User: The target is a Sel1 repeat family protein from Eubacteriales: MAIRLFGKHRNKTEKKAEMKYNEGMTFIANGYWDEAFAPICEAAELGHRGATGQLAMMYFFGKGCECNKNEGMRLLKLSAERGNPYSCYAFAALFDNGAAGITAEEAEAMCRIAAEAGVEEAEERLKRGFGNQRQIEKD

The starting design is a 77-residue minibinder: MSRRERRREKRERFEKAFDEAQERMREEYQKIEEKAKGKDPKEREEYRKQFRKLVEKLFRIHMKLFMMWEEYEEEEE

Backbone model:
Amino acid sequence: MAIRLFGKHRNKTEKKAEMKYNEGMTFIANGYWDEAFAPICEAAELGHRGATGQLAMMYFFGKGCECNKNEGMRLLKLSAERGNPYSCYAFAALFDNGAAGITAEEAEAMCRIAAEAGVEEAEERLKRGFGNQRQIEKD
Amino acid sequence: MSRRERRREKRERFEKAFDEAQERMREEYQKIEEKAKGKDPKEREEYRKQFRKLVEKLFRIHMKLFMMWEEYEEEEE
Repeated sequence: MAIRLFGKHRNKTEKKAEMKYNEGMTFIANGYWDEAFAPICEAAELGHRGATGQLAMMYFFGKGCECNKNEGMRLLKLSAERGNPYSCYAFAALFDNGAAGITAEEAEAMCRIAAEAGVEEAEERLKRGFGNQRQIEKD
Repeated sequence: MSRRERRREKRERFEKAFDEAQERMREEYQKIEEKAKGKDPKEREEYRKQFRKLVEKLFRIHMKLFMMWEEYEEEEE
């Protein structure tokens, strides 16, 4: 394969998204949740996987915005679809807690994605399985 | 123990864990910022790496807090 000469990094959108995510997380680290909302939203709009999951948590907790479980669920699903490992695990755990609209197959698939990415909690959960030996052997 | 009492206990545990995590996060960030203060850009890169690790840790902490939060919310119907 021919070696191509590259100029400066061409992914300015990803760099901007990362900068906004770090700005928001700096506010969050210092307890300034209201100030964190705008930069986290901007990072999520630019496609930052971590920001989308963090925004979902903000809606669930009611931090930096009014609590909105429906929006939190929507954003968590979006973050998981984008491959954020901890969002995948959180999505699977919602199934265990009885959240509506999640099938056992979806939860298991998401838990496997998280486990393959090294999320210890997902590795542990997957060992117990969504399809226990008892369920598999059931008549 | 009544269902309302169990729910109150879970809420109090969540709020305490949330506040403790917030205080620790603030302390860890302040330490990184203080060490980076007055450093040239090249030396600051090491502290930027430390901050990125802190950000990853913050996200993991928030996911664990979410599990505690979701657990106590289950009892509300």

Where does it sit?

Reply: Its two helices cover a mostly helical site, running from target M25 and A29 past W33, M57, F60 and F61 to Y86 and L94. All structures and binding outcomes here are computed, and none is measured. Each candidate mutates the baseline, the best binder so far, and is compared with it.

User: Binder F18 touches target W33, F61 and K63, while binder H62 touches target W33 and hydrogen-bonds to Q54. Which way does binding move with F18Y+H62G?

Reply: Sharply downward, in the prediction. No reliable pose emerges. Glycine may weaken helix 2, but the two effects cannot be separated.

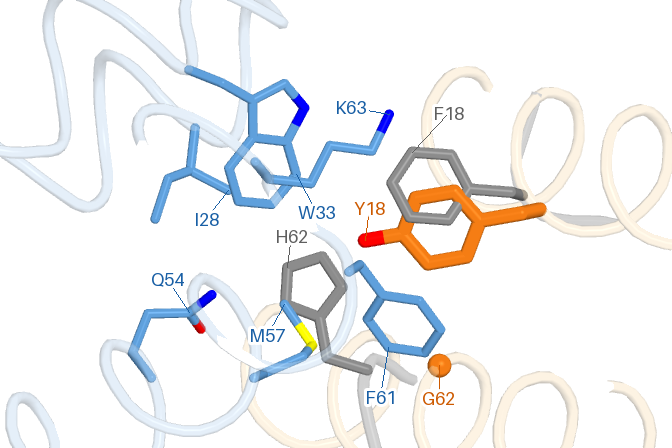
F18Y+H62G near target W33, Q54 and F61, with old side chains gray, new ones orange and target residues blue. In every panel, a dashed line is a polar contact in that particular model; the discussion ignores those that don't recur across predictions.

User: Binder Q22 hydrogen-bonds to target W33 and the backbone of I28 and A29. Is binding impaired by Q22H?

Reply: Yes, predicted binding is impaired. Histidine bonds to the target backbone at I28 and G31, losing the A29 and W33 bonds. Its ring probably cannot reproduce the amide's geometry.

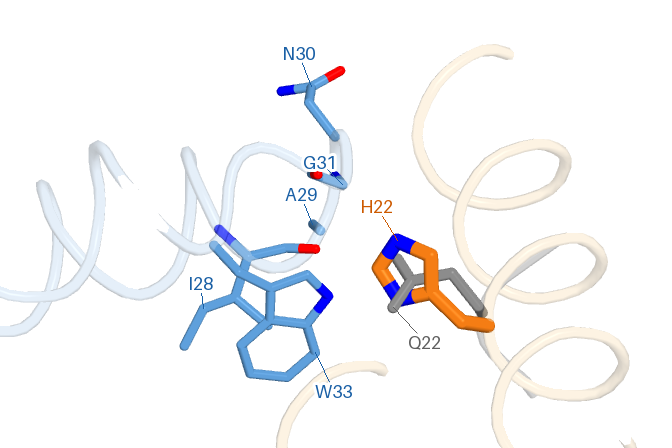
Q22H beside target I28, A29, G31 and W33.

User: Binder F66 lies against target M57, F60, F61 and L94, and binder E70 against target N97. In which direction does F66M+E70F push binding?

Reply: Upward, as modelled, making this the baseline. M66 trades target L94 for L76, and F70 takes over L94. A flexible chain beside a new ring may suit this hydrophobic patch, though neither earns the credit alone.

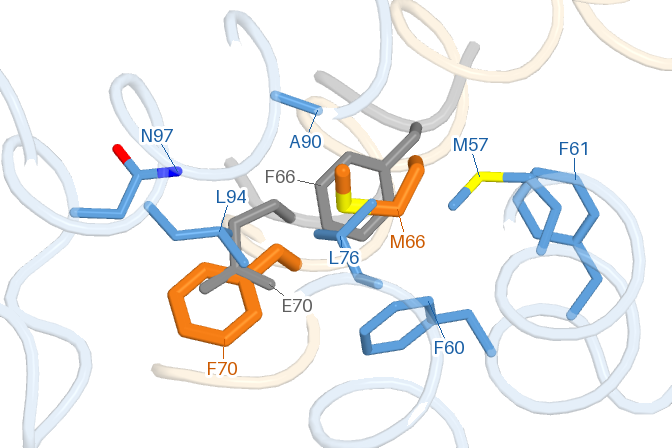
F66M+E70F among target M57, F60, L76 and L94.

User: Binder F18 meets target W33, F61 and K63, and binder F59 meets target G53, Q54, N84 and Y86. How would F18I+F59H fare?

Reply: Worse than the baseline, by prediction. I18 keeps the same partners, while H59 loses target N84, gains G50 and hydrogen-bonds to Q54. That bond may not repay the loss of two phenyl rings.

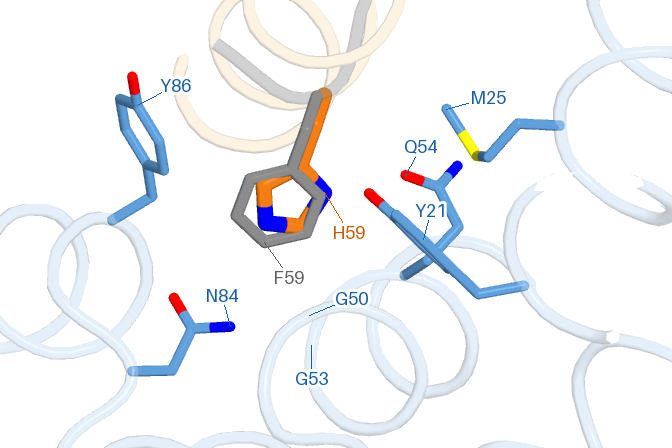
F59H near target G50, Q54, N84 and Y86.

User: Binder F14, H62 and M66 all touch target F61, among other contacts. Does F14Q+H62A+M66F reduce binding?

Reply: Yes, computed binding falls greatly. Q14 has no lasting contact, A62 keeps only target M57, and F66 only target F60 and L76. All three leave F61, which may explain the drop, along with the lost bond to target Q54.

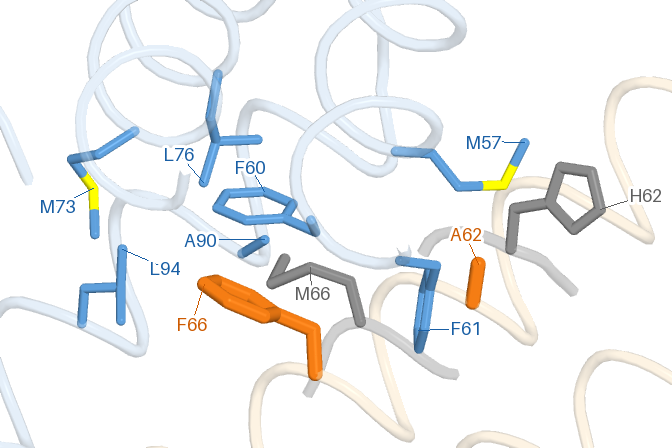
H62A+M66F near target M57, F60, F61 and L76.

User: Binder E73 forms a salt bridge with target K69. Is E73Q worth synthesizing for tighter binding?

Reply: Likely so: predicted binding improves, and it becomes the baseline. Q73 only grazes target K69, while binder E74 reaches target N97. The contacts do not readily explain why losing a salt bridge helps.

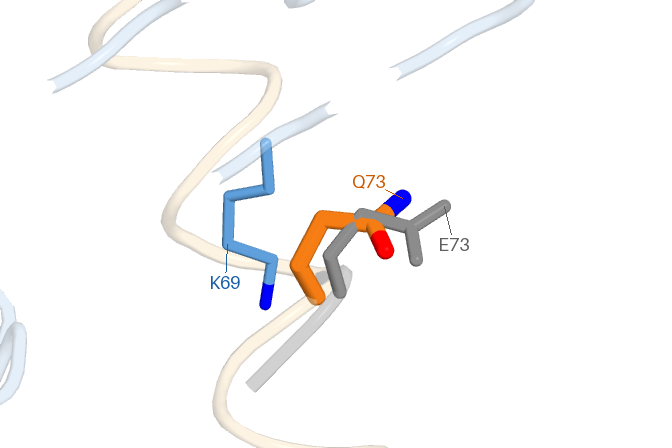
E73Q beside target K69.

User: Binder F14 rests on target F61, and binder F70 on target F60, K69, L94 and N97. What is the direction of any change with F14L+F70Y?

Reply: Predicted binding deteriorates markedly. L14 loses its contact, and Y70 exchanges target F60 and K69 for G98 and A99. Either loss of aromatic packing could be responsible.

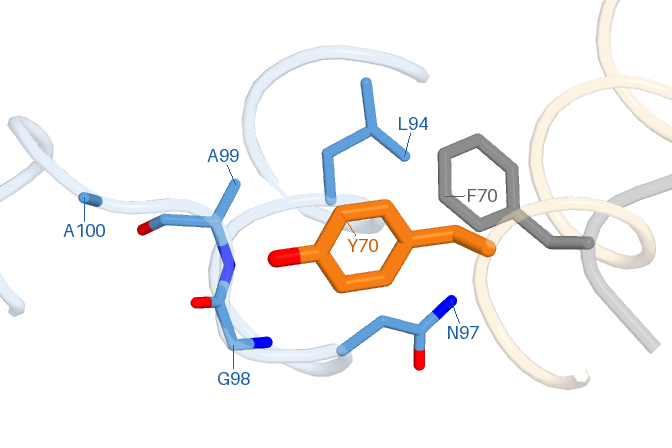
F70Y near target L94, N97, G98 and A99, with the old binder overlaid on the new pose.

User: Binder F18 contacts target W33, F61 and K63, binder M25 brushes target A29, and binder R60 contacts target Y86. Does F18Y+M25F+R60K impair binding?

Reply: Yes, severely, in the model. All three keep their partners, but binder Q22 loses its bonds to target A29 and W33. The added tyrosine hydroxyl may disturb that area, though it is not tested alone.

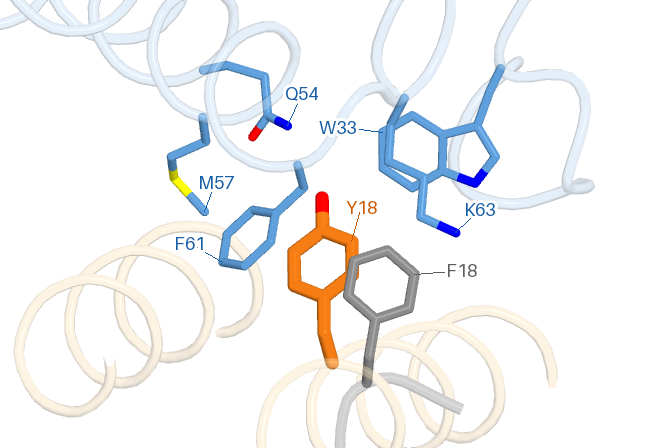
F18Y among target W33, F61 and K63.

User: Binder F51 touches target N22 and T26; binder M63, target M57, Y86, S87 and A90; and binder W69, target F60, F61, C67 and K69. Where does F51N+M63F+W69M push binding?

Reply: Far downward, as computed. N51 disengages, F63 retains only target A90, and M69 only target F61. Thinner packing along helix 2 is the likely cause.

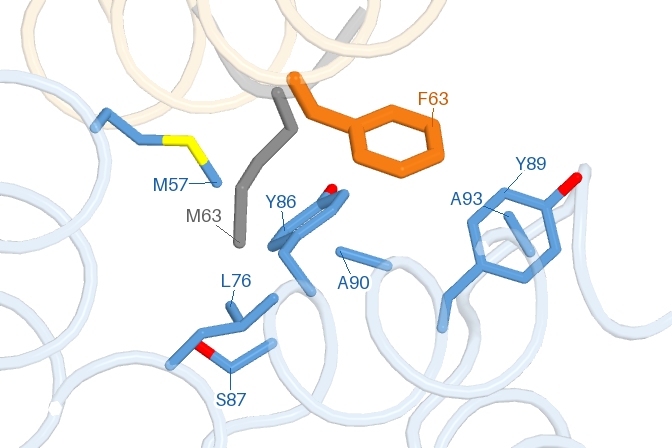
M63F near target M57, Y86, S87 and A90.

User: Binder L58 covers target M25, I28 and A29, while binder L65 and W69 share target F61. How would the binder fare with L58K+L65F+W69L?

Reply: It is expected to fare much worse. The pose is too uncertain to assign contacts. A charge on a hydrophobic patch and the loss of tryptophan's broad ring are both plausible causes.

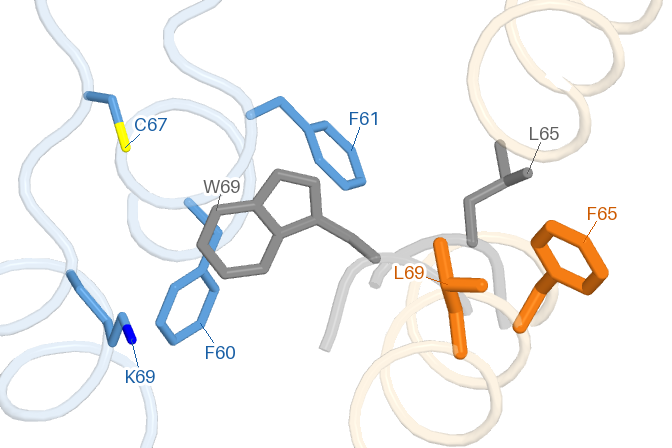
L65F+W69L near target F60, F61, C67 and K69, with the variant overlaid on the earlier pose.

User: Binder R7 has no stable contact, L58 covers target M25, I28 and A29, and binder M66 meets target M57, F60, F61, A90 and L94. Does R7K+L58N+M66F reduce binding?

Reply: Yes, modelled binding is reduced. K7 stays uninvolved, N58 merely skims target M25, and F66 lacks the contact with target A90. Lost hydrophobic packing probably matters.

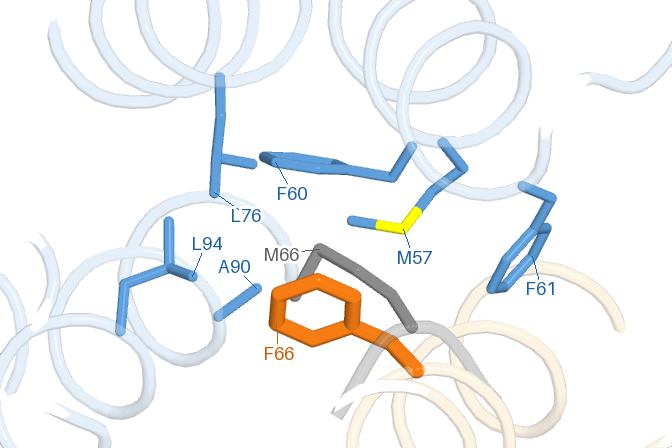
M66F among target M57, F60, F61, A90 and L94.

User: Binder W69 spans target F60, F61, C67 and K69. Is W69E worth making for tighter binding?

Reply: No, it is predicted to bind worse. E69 keeps target F60 and forms a salt bridge with K69, but binder positions 14, 18 and 69 all lose target F61. The charge pair apparently cannot replace the ring's packing.

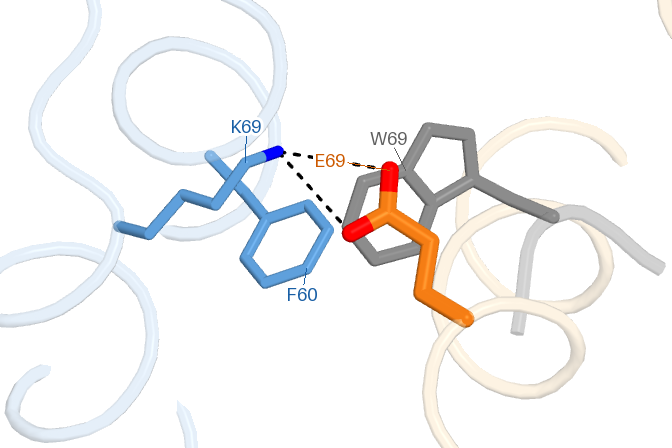
W69E beside target F60 and K69, with the old binder overlaid on the new pose.

User: Near the binder's C-terminus, E71 grazes target N97 and binder E74 rests against it. Which way does binding go with E71S+E74D?

Reply: Downward, by prediction. S71 still grazes target N97, but D74 loses touch, perhaps because aspartate is too short.

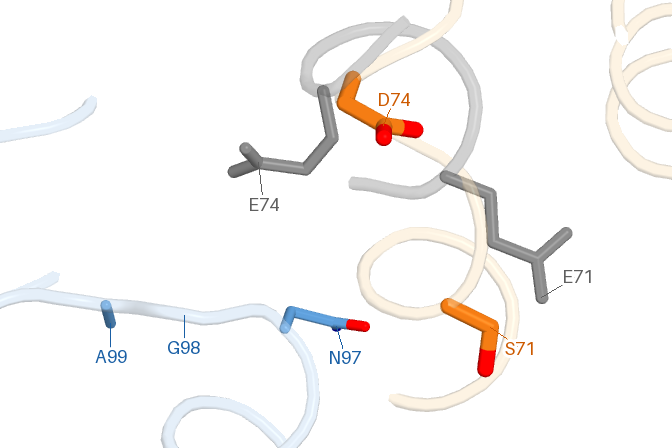
E71S+E74D near target N97, G98 and A99.

User: Binder R60 lies against target Y86. Is binding impaired by R60K alone?

Reply: No, predicted binding is about the same, and the baseline keeps R60. Lysine also lies against target Y86 and adds a hydrogen bond, so either long, positive side chain seems to serve.

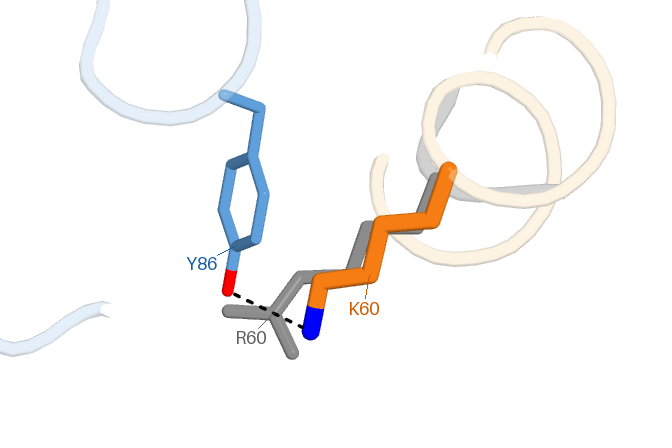
R60K beside target Y86.

User: Binder F14, on helix 1, touches only target F61. In which direction does F14L alone push binding?

Reply: Steeply downward, as modelled. L14 makes no lasting contact, and binder H62 also loses target F61. Like glutamine earlier, leucine probably lacks the ring's reach and flat face. This mutation could by itself account for the F14L+F70Y result.

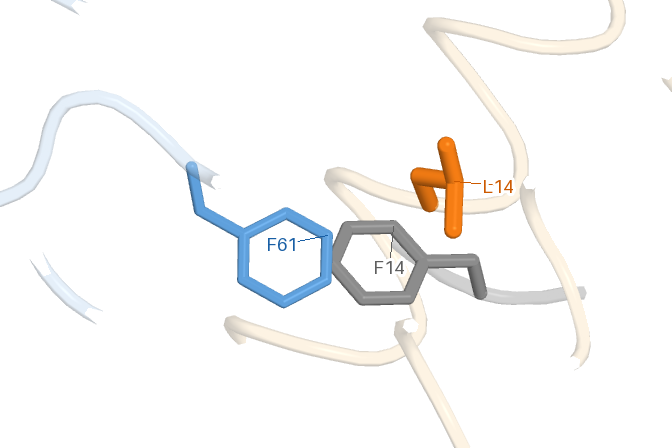
F14L beside target F61.

User: Binder Q22 hydrogen-bonds to target I28, A29 and W33, and binder W69 spans target F60, F61, C67 and K69. How would Q22I+W69V compare?

Reply: It is predicted to be far worse, with no dependable pose. Isoleucine's side chain cannot hydrogen-bond and valine is much smaller than tryptophan, so both helices may lose their grip.

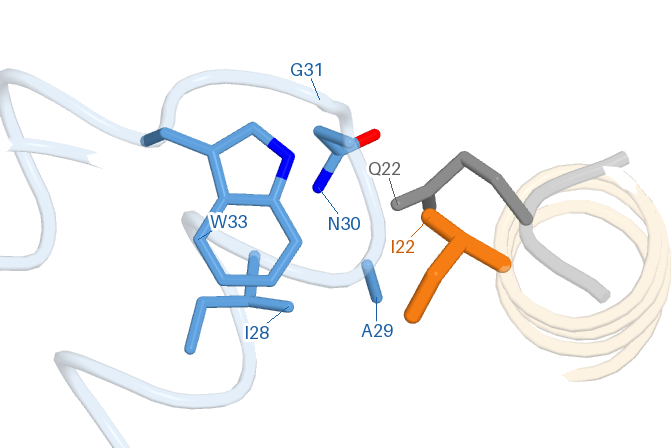
Q22I near target I28, A29 and W33.

User: Binder M25 brushes target A29, binder M63 meets target M57, Y86, S87 and A90, and binder K64 skims target E121. Does M25F+M63V+K64D reduce binding?

Reply: No, predicted binding increases, and this becomes the baseline. F25 covers target M25, I28 and A29, V63 keeps only target A90, and D64 has no stable partner. Binder R52 gains a salt bridge with target E18. The ring's broader packing may outweigh the losses, but no mutation is isolated.

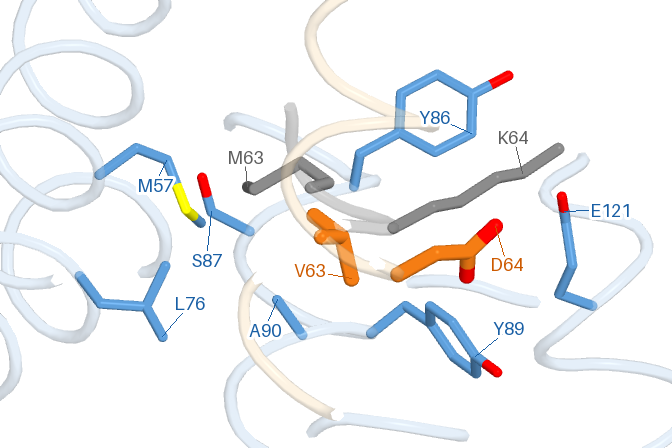
M63V+K64D near target Y86, A90 and E121.

User: Which design is best overall, and what does this target want?

Reply: The best carries M25F+M63V+K64D+F66M+E70F+E73Q and is predicted to bind far better than the start, with a confidently modelled interface: MSRRERRREKRERFEKAFDEAQERFREEYQKIEEKAKGKDPKEREEYRKQFRKLVEKLFRIHVDLMMMWFEYQEEEE

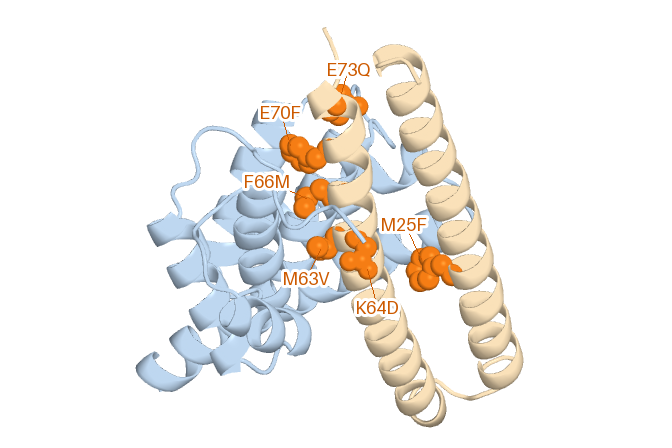
The final complex, with the target pale blue, the binder pale orange and side chains that differ from the start as orange spheres.

The predictions favor hydrophobic enclosure of target F60 and F61. The clearest evidence is for aromatic rings at binder 14 and 69, while flexible M66 and aromatic F70 are favored as a pair. They also favor glutamine at binder 22, bonding to the target's I28 backbone and W33, and glutamine over glutamate at binder 73. Binder 60 accepts arginine or lysine.

Combined mutations suggest, less firmly, phenylalanine at binder 18, 25, 51 and 59, leucine at 58, and histidine at 62 for its bond to target Q54. The predictions argue against swapping the binder's aromatic anchors for smaller or polar residues, even when the swap gains a hydrogen bond or salt bridge.